# Antibody Fv designs against a BON domain-containing protein

The target, a BON domain-containing protein: MRYEIRIEGHLSETLAKAFPELGHVVMSGQTVLFGPVVDEAHLYGLLARCQSLGLRVVEMRQLPD

The starting Fv, with heavy (HC) and light (LC) chains each numbered sequentially: VH: QVQLVQSGAEVKKPGSSVKVSCKASGGKDIYSTTSWVRQAPGQGLEWMGWIFSIFGETNYAQKFQGRVIITADESSNTAYMELNSLKSEDTAVYYCAKSILKREDGVISILLGLFIIWGQGTMVTVSS VL: DIVLTQTPLSLPVSLGDQASISCRSSQSLLYDDGSNGLHWYLQKPGQSPKLLIYKASNRASGVPDRFSGSGSGTDFTLKISRVEAEDLGVYFCSQGYDVDSVTFGAGTKLELK

A model of the two together, with the target as the first chain:
Amino acid sequence: MRYEIRIEGHLSETLAKAFPELGHVVMSGQTVLFGPVVDEAHLYGLLARCQSLGLRVVEMRQLPD
Amino acid sequence: QVQLVQSGAEVKKPGSSVKVSCKASGGKDIYSTTSWVRQAPGQGLEWMGWIFSIFGETNYAQKFQGRVIITADESSNTAYMELNSLKSEDTAVYYCAKSILKREDGVISILLGLFIIWGQGTMVTVSS
Amino acid sequence: DIVLTQTPLSLPVSLGDQASISCRSSQSLLYDDGSNGLHWYLQKPGQSPKLLIYKASNRASGVPDRFSGSGSGTDFTLKISRVEAEDLGVYFCSQGYDVDSVTFGAGTKLELK
């Protein structure tokens, strides 16, 4: 499974440090985490990490293969 | 290791259109992103737009809005730039470029305003 | 649009010289995480541009350590500690801070005296 998590802000260095297992893309006003997610527990763990770091998650979705 | 190969040079009349292709080889680009930059003879670089095909998102420089169409065909790993209503000032070398950076720590970064891999360029000449 | 002003526009050198190229931005290019959306490219005669430095100070893969970038906000510098013949060409700065309106400096031609 692959997912994207859209986070408000220009945060590429912050997200590279906090999510070394994911890629990222800087877009207008947002930084998007993307990559493989092993199972639902991994996905919930990623969102919990976002919350614990005070990141403003705007959108999350499953990516097509 | 990814390489970008562009279509050949073109000579066009004013008022016509051109469509330049850019094929990625040497690896599958699952996050297909392509930017287009042009360079008039003896001039600097001018950004035209980008496509981020996994999100279905495009963005065009204001100067080209309404004249440029950027598309991608993921099955062939090929992006296209079409420029309509050609004028003599559109004579330029047209480059495609990709923004994927594989960092030393293994993180994949896509920085849409950063051009890491460039095609060889396509000369488009617009003359009467 | 963010305007990038490069100085000088032409930089004659002898091989082995130190070279320094300035890029000034009409707006701050500083991101919230302390990085800058300013990049440097070299275009050698008859070639496509190649990335040298990204985010103001990071060397791209395969770029020799004689190239260094510095600066933050609005003022940026590219330095070459010892110019070699393969370094000749046109250097462009570019900002990727505004991904909706990417812009380039006018270029600096590094050439032999």
């Amino acid at each position: 499974m692959r997912y994207e998590i859209r986070i408000e802000g220009h945060l590429s260095e912050t997200l590279a440090k906090a999510f070394p297992e994911l890629g990222h893309v800087v877009m207008s006003g947002q930084t998007v985490l993307f990559g493989p997610v092993v199972d639902e527990a991994h996905l919930y763990g990623l969102l919990a990490r976002c919350q614990s770091l005070g990141l403003r998650v705007v959108e999350m979705r499953q990516l097509p293969d | 290791q990814v390489q970008l190969v562009q279509s050949g040079a073109e000579v066009k009349k004013p008022g016509s259109s051109v469509k330049v292709s850019c094929k990625a080889s040497g690896g599958k680009d699952i996050y297909s992103t392509t930017s287009w930059v042009r360079q008039a003879p003896g001039q600097g670089l001018e950004w035209m737009g980008w496509i981020f095909s996994i999100f279905g998102e495009t963005n065009y420089a204001q100067k080209f809005q309404g004249r440029v169409i950027i598309t991608a065909d993921e099955s062939s790993n090929t992006a296209y730039m079409e420029l309509n209503s050609l004028k003599s000032e559109d004579t330029a070398v047209y480059y495609c470029a990709k923004s994927i950076l594989k960092r030393e720590d293994g993180v994949i970064s896509i920085l849409l305003g950063l051009f890491i891999i460039w095609g060889q360029g396509t000369m488009v000449t617009v003359s009467s | 649009d963010i305007v990038l002003t490069q100085t000088p526009l032409s930089l004659p050198v002898s091989l082995g010289d130190q070279a320094s190229i300035s890029c000034r931005s009409s707006q701050s290019l500083l991101y919230d995480d302390g990085s800058n959306g300013l990049h440097w490219y070299l275009q050698k005669p008859g070639q496509s541009p190649k990335l040298l430095i990204y985010k103001a100070s990071n060397r791209a893969s395969g770029v020799p350590d004689r190239f260094s970038g510095s600066g933050s906000g609005t003022d940026f510098t590219l330095k070459i500690s010892r110019v070699e013949a393969e370094d000749l060409g046109v250097y462009f700065c570019s900002q990727g801070y505004d991904v909706d309106s990417v812009t380039f400096g006018a270029g600096t031609k590094l050439e032999l005296k």

All complexes described here were computer models, and every binding outcome was a prediction rather than a measurement.

Design 1. HC Y31→D/HC L112→W/LC D33→Y was expected to reduce affinity relative to the starting Fv, which remained the baseline. The changes added a charge to CDR-H1, enlarged a CDR-H3 side chain and removed a charge from CDR-L1. Neither Fv could be placed reliably on the target, so contacts offered no explanation.

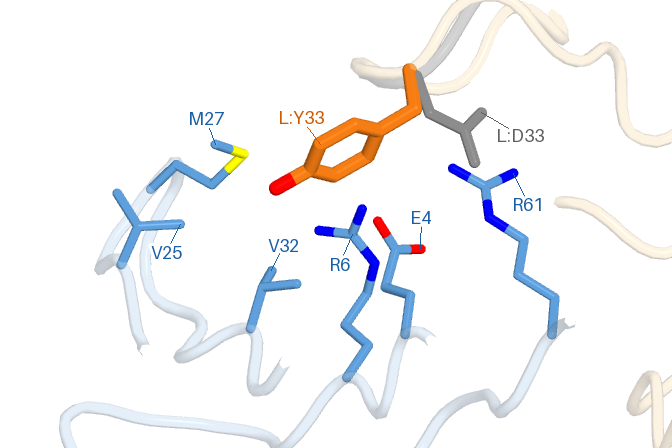
LC D33→Y near target E4, R6, V25, M27, V32 and R61, with the old binder laid onto the new pose (old side chain gray, new orange, target residues blue). Dashes in these pictures mark polar contacts in a single prediction; only those that persist from model to model count as bonds in the text.

Design 2. HC E57→L was also expected to weaken binding and was dropped. It replaced a CDR-H2 carboxylate with a hydrocarbon side chain. The charge may have been useful, although no dependable model showed a partner for it at this stage.

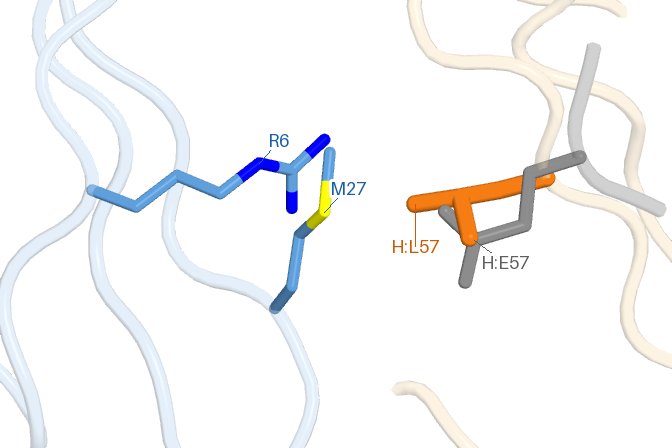
HC E57→L with target R6 and M27.

Design 3. For HC F52→K/HC F55→Y/HC E57→W, the expectation was lower affinity, and the baseline stood. CDR-H2 gained a positive charge, a hydroxyl and a bulky indole while losing its acid. The binding geometry stayed uncertain, and no single change could be blamed.

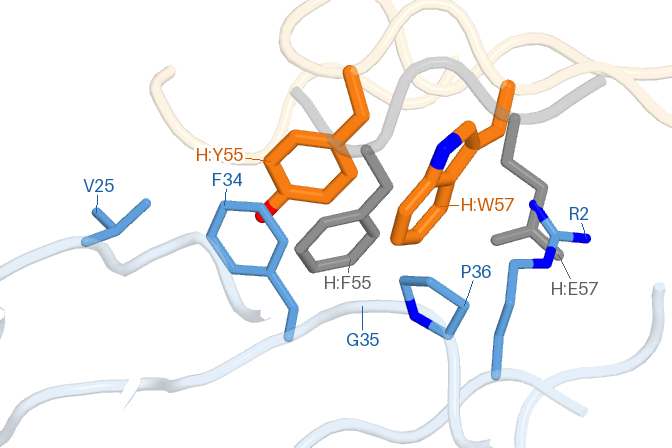
HC F55→Y/HC E57→W near target R2, V25, F34, G35 and P36, with the old binder laid onto the new pose.

Design 4. HC I110→V was expected to leave affinity essentially unchanged and was not adopted. It shortened a branched CDR-H3 side chain by a methylene without resolving how the Fv sat on the target.

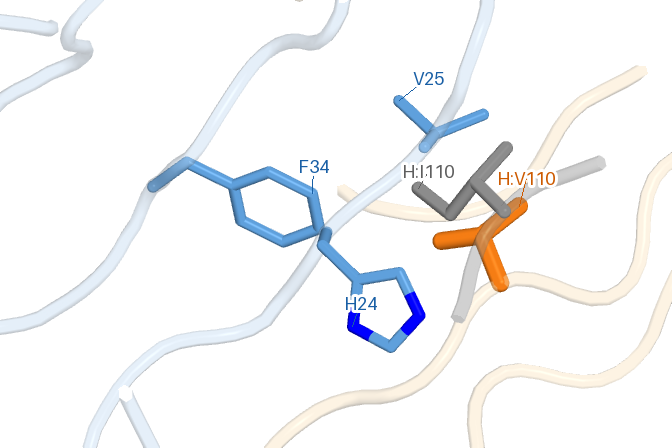
HC I110→V with target H24, V25 and F34.

Design 5. HC F55→D made little difference to the expected affinity, so F55 was kept. Unlike the baseline, this design yielded definable contacts: the CDR-H2 aspartate formed a salt bridge with target R6 but also lay against target E4. Attraction and repulsion from these neighboring strand residues may have offset each other.

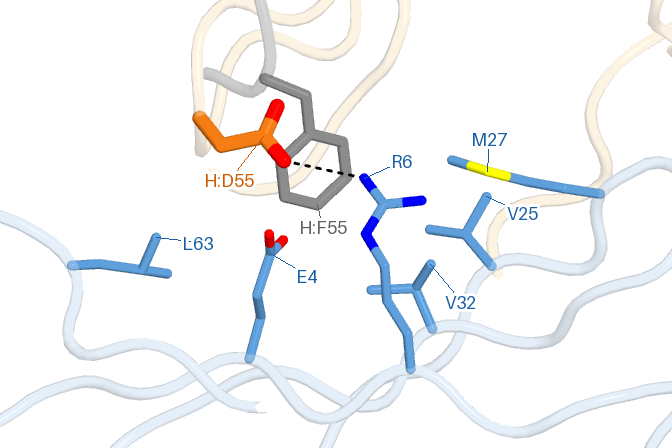
HC F55→D with target E4, R6, V25, M27, V32 and L63.

Design 6. With LC V99→I, affinity was expected to fall, and valine was retained. The change added only a methylene to CDR-L3, and the models were too uncertain to show why that was unfavorable.

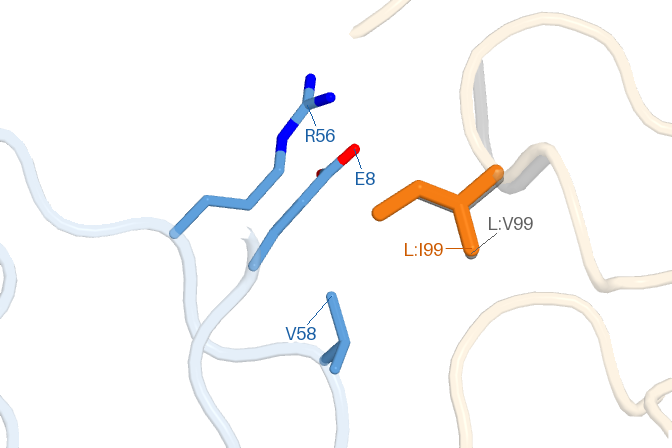
LC V99→I near target E8, R56 and V58, with the old binder laid onto the new pose.

Design 7. HC F55→K/LC D32→Y/LC D100→Q was expected to reduce affinity and was discarded. Adding a lysine and removing acids from CDR-L1 and CDR-L3 made the binding surface more positive, but no trustworthy contacts linked that shift to the result.

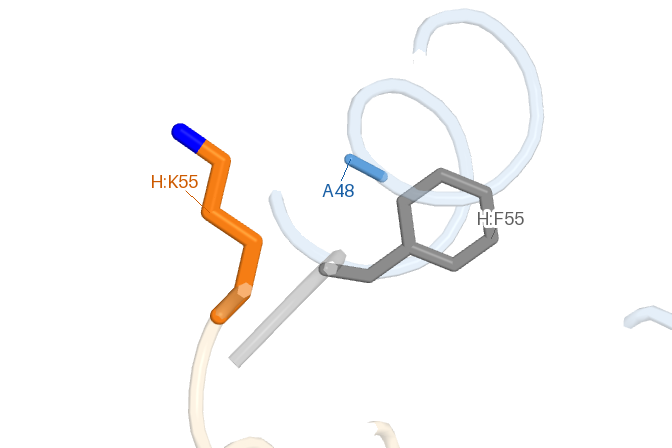
HC F55→K near target A48, with the old binder laid onto the new pose.

Design 8. HC Y31→W/HC V107→A/LC D33→R likewise lowered the expected affinity, leaving the baseline in place. It combined a larger ring in CDR-H1, a smaller side chain in CDR-H3 and a charge reversal in CDR-L1. Their effects could not be separated, and the orientation remained unresolved.

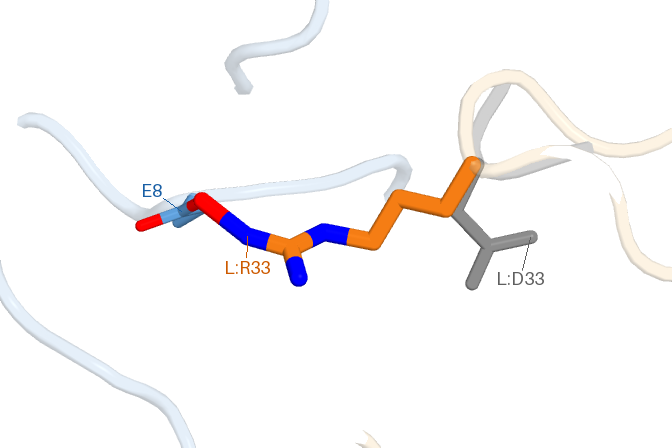
LC D33→R near target E8, with the old binder laid onto the new pose.

Design 9. HC V107→I was expected to bind about as well as the baseline and was not carried forward. The extra hydrophobic bulk in CDR-H3 brought no well-defined complex.

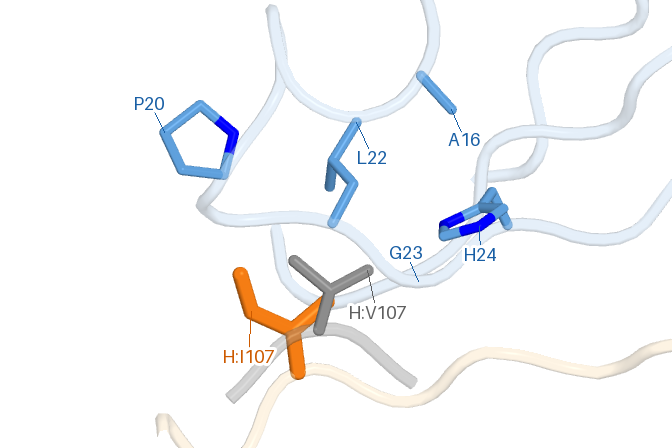
HC V107→I with target A16, P20, L22, G23 and H24.

Design 10. LC D33→E was expected to enhance affinity and became the baseline. The Fv now adopted a defined position, with the longer CDR-L1 acid resting against target S12 and the helix residue E13. Its added reach may have helped seat the loop. Charge complementarity was an unlikely explanation, since the glutamate lay close to the like charge of target E13.

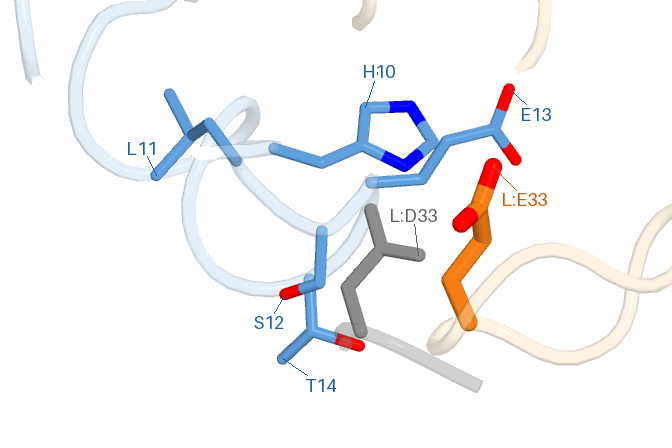
LC D33→E with target H10, L11, S12, E13 and T14.

Design 11. HC Y31→S/HC L112→V/LC Y31→F was expected to reduce affinity sharply and was rejected. In the baseline, HC Y31 lay against target F34, HC L112 covered target V25 and M27, and LC Y31 met target H10. After the changes, the Fv no longer had a reliable placement. Shrinking the HC side chains plausibly left the hydrophobic face of the target's strands poorly covered, although the missing LC hydroxyl could also have mattered.

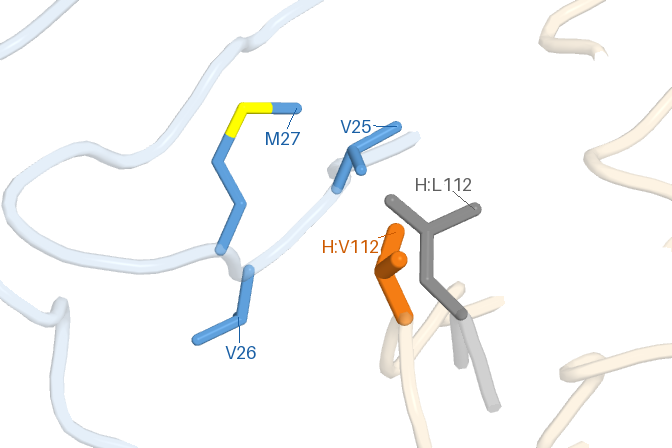
HC L112→V with target V25, V26 and M27.

Design 12. HC F52→L/HC L112→R/LC E33→D brought a large drop in expected affinity, and the baseline was retained. HC F52 and L112 had converged from CDR-H2 and CDR-H3 on target V25 and M27, while LC E33 had touched target S12 and E13. The new complex was poorly defined. Losing an aromatic ring and placing a charge against nonpolar residues were plausible costs, but neither was separated from the LC reversion.

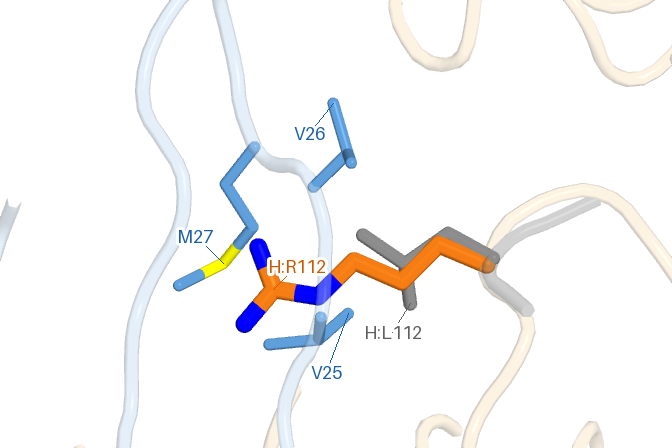
HC L112→R near target V25, V26 and M27, with the variant laid onto the earlier design's pose.

Design 13. Under HC D105→P/HC V107→A/LC D100→N, binding was expected to weaken, so none of the changes was kept. HC D105 had only grazed target K17, HC V107 had leaned on target helix residues A16 and K17, and LC D100 had hydrogen-bonded to target S28. The design gave no dependable geometry. A constrained CDR-H3 backbone, reduced helix contact or an altered hydrogen bond could each have contributed.

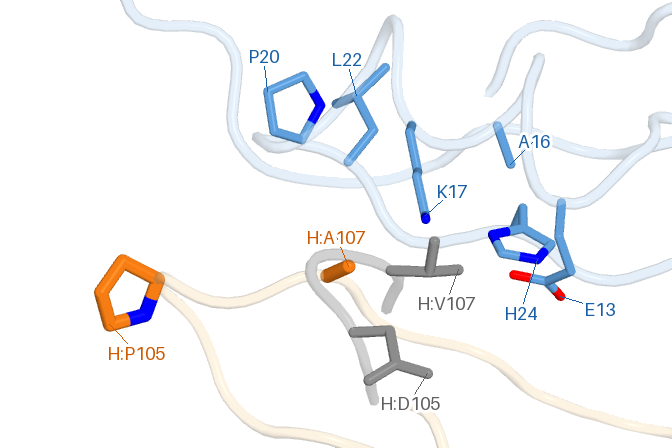
HC V107→A/HC D105→P with target E13, A16, K17, P20, L22 and H24.

Design 14. HC F55→I was expected to reduce affinity, and phenylalanine stayed. F55 had nestled among target E4, M27, V32, F34 and L63, with its backbone hydrogen-bonded to target R61. With isoleucine, the placement became uncertain, suggesting that a broad, flat ring suited this site better than a branched aliphatic group. Aspartate had been neutral here in design 5, but it offered a salt bridge and was compared with a weaker predicted binder.

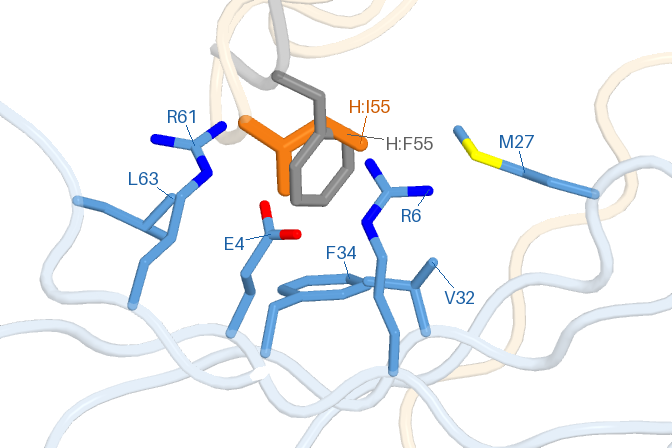
HC F55→I with target E4, R6, M27, V32, F34, R61 and L63.

Design 15. HC I108→S was expected to enhance affinity greatly and became the new baseline. Isoleucine had pressed against target L22 and G23 while its backbone hydrogen-bonded to target H24. Serine gave up the side-chain packing but preserved the hydrogen bonds, including the main-chain pairing. No new contact at this position explained the gain. The smaller residue may have let CDR-H3 settle more comfortably along the target's strand.

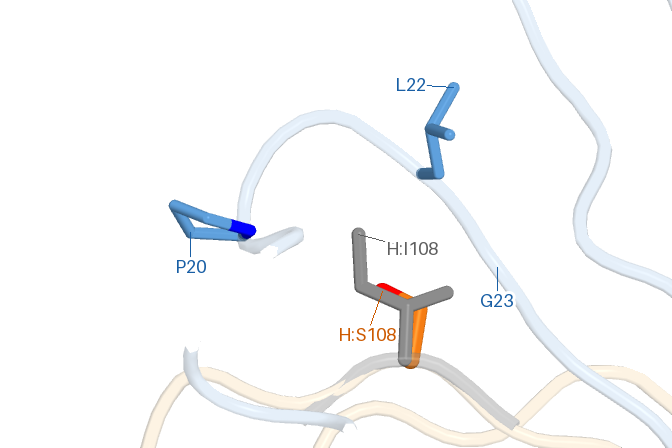
HC I108→S with target P20, L22 and G23.

Design 16. HC T33→A/HC E57→D/LC E33→D raised the expected affinity further and was adopted. HC position 33, in CDR-H1, had no persistent target contact before or after. HC D57 preserved the glutamate's salt bridge to target R6 and its contact with target M27. LC E33, which by then touched target S12 and hydrogen-bonded to target T14, gave way to an aspartate lying against the like-charged target E13. Nearby, the HC F55 backbone switched its hydrogen bond from target R61 to R6, while HC I54 gained a backbone bond to target R61 and lost contact with target P64. This adjustment of CDR-H2 may have helped, but no individual change could be credited. The result did show that LC E33 was not essential in this background.

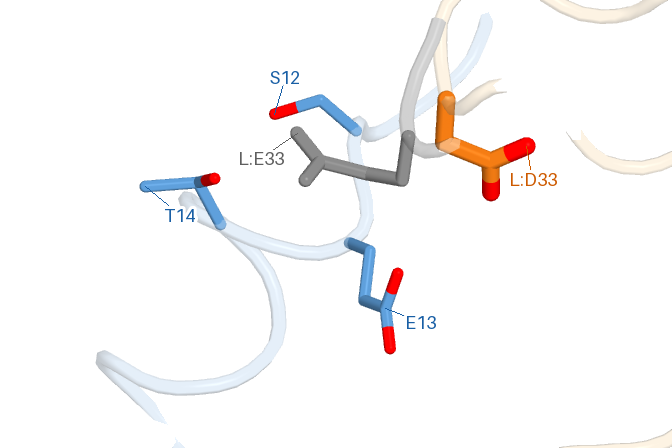
LC E33→D with target S12, E13 and T14.

Design 16 was the best overall, with a confidently modeled interface and far higher expected affinity than the starting Fv. It differed from the start by HC T33→A/HC E57→D/HC I108→S, since LC position 33 had returned to aspartate.

Its sequence was: VH: QVQLVQSGAEVKKPGSSVKVSCKASGGKDIYSATSWVRQAPGQGLEWMGWIFSIFGDTNYAQKFQGRVIITADESSNTAYMELNSLKSEDTAVYYCAKSILKREDGVSSILLGLFIIWGQGTMVTVSS VL: DIVLTQTPLSLPVSLGDQASISCRSSQSLLYDDGSNGLHWYLQKPGQSPKLLIYKASNRASGVPDRFSGSGSGTDFTLKISRVEAEDLGVYFCSQGYDVDSVTFGAGTKLELK

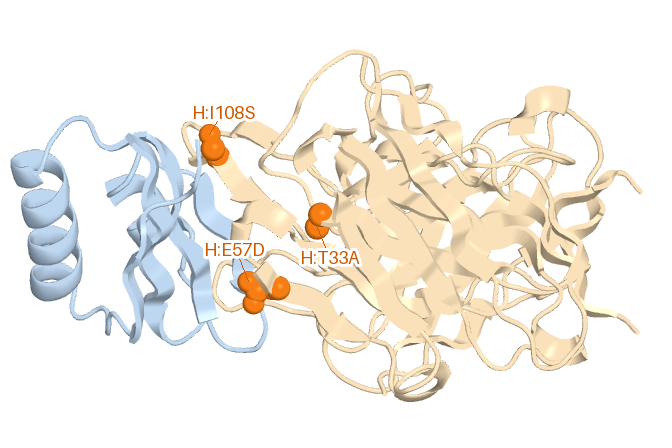
The final complex, with the target pale blue, the binder pale orange and side chains that differ from the start as orange spheres.

The predictions favored aromatic and aliphatic coverage of the target's strand face around V25, M27, V32 and F34. HC Y31, W50, F52, F55, L101, I110 and L112 supplied it, together with LC V99, and the ring at HC 55 had the most direct support. Along target H24, the models favored main-chain pairing through HC 108 and 110, with a small serine at 108, while HC V107 rested on the adjacent helix. At the margins, the preferred design had an acid at HC 57 for target R6, LC D100 hydrogen-bonded to target S28, and LC Y31 against target H10. LC 33 accepted either acid despite its proximity to target E13.

The changes to avoid, on these predictions, were isoleucine at HC 55 or 108 and, from the less certain early models, leucine at HC 57 or isoleucine at LC 99. Shrinking or charging the hydrophobic core at HC 31, 52 and 112 also appeared unfavorable, although that evidence came only from combined changes.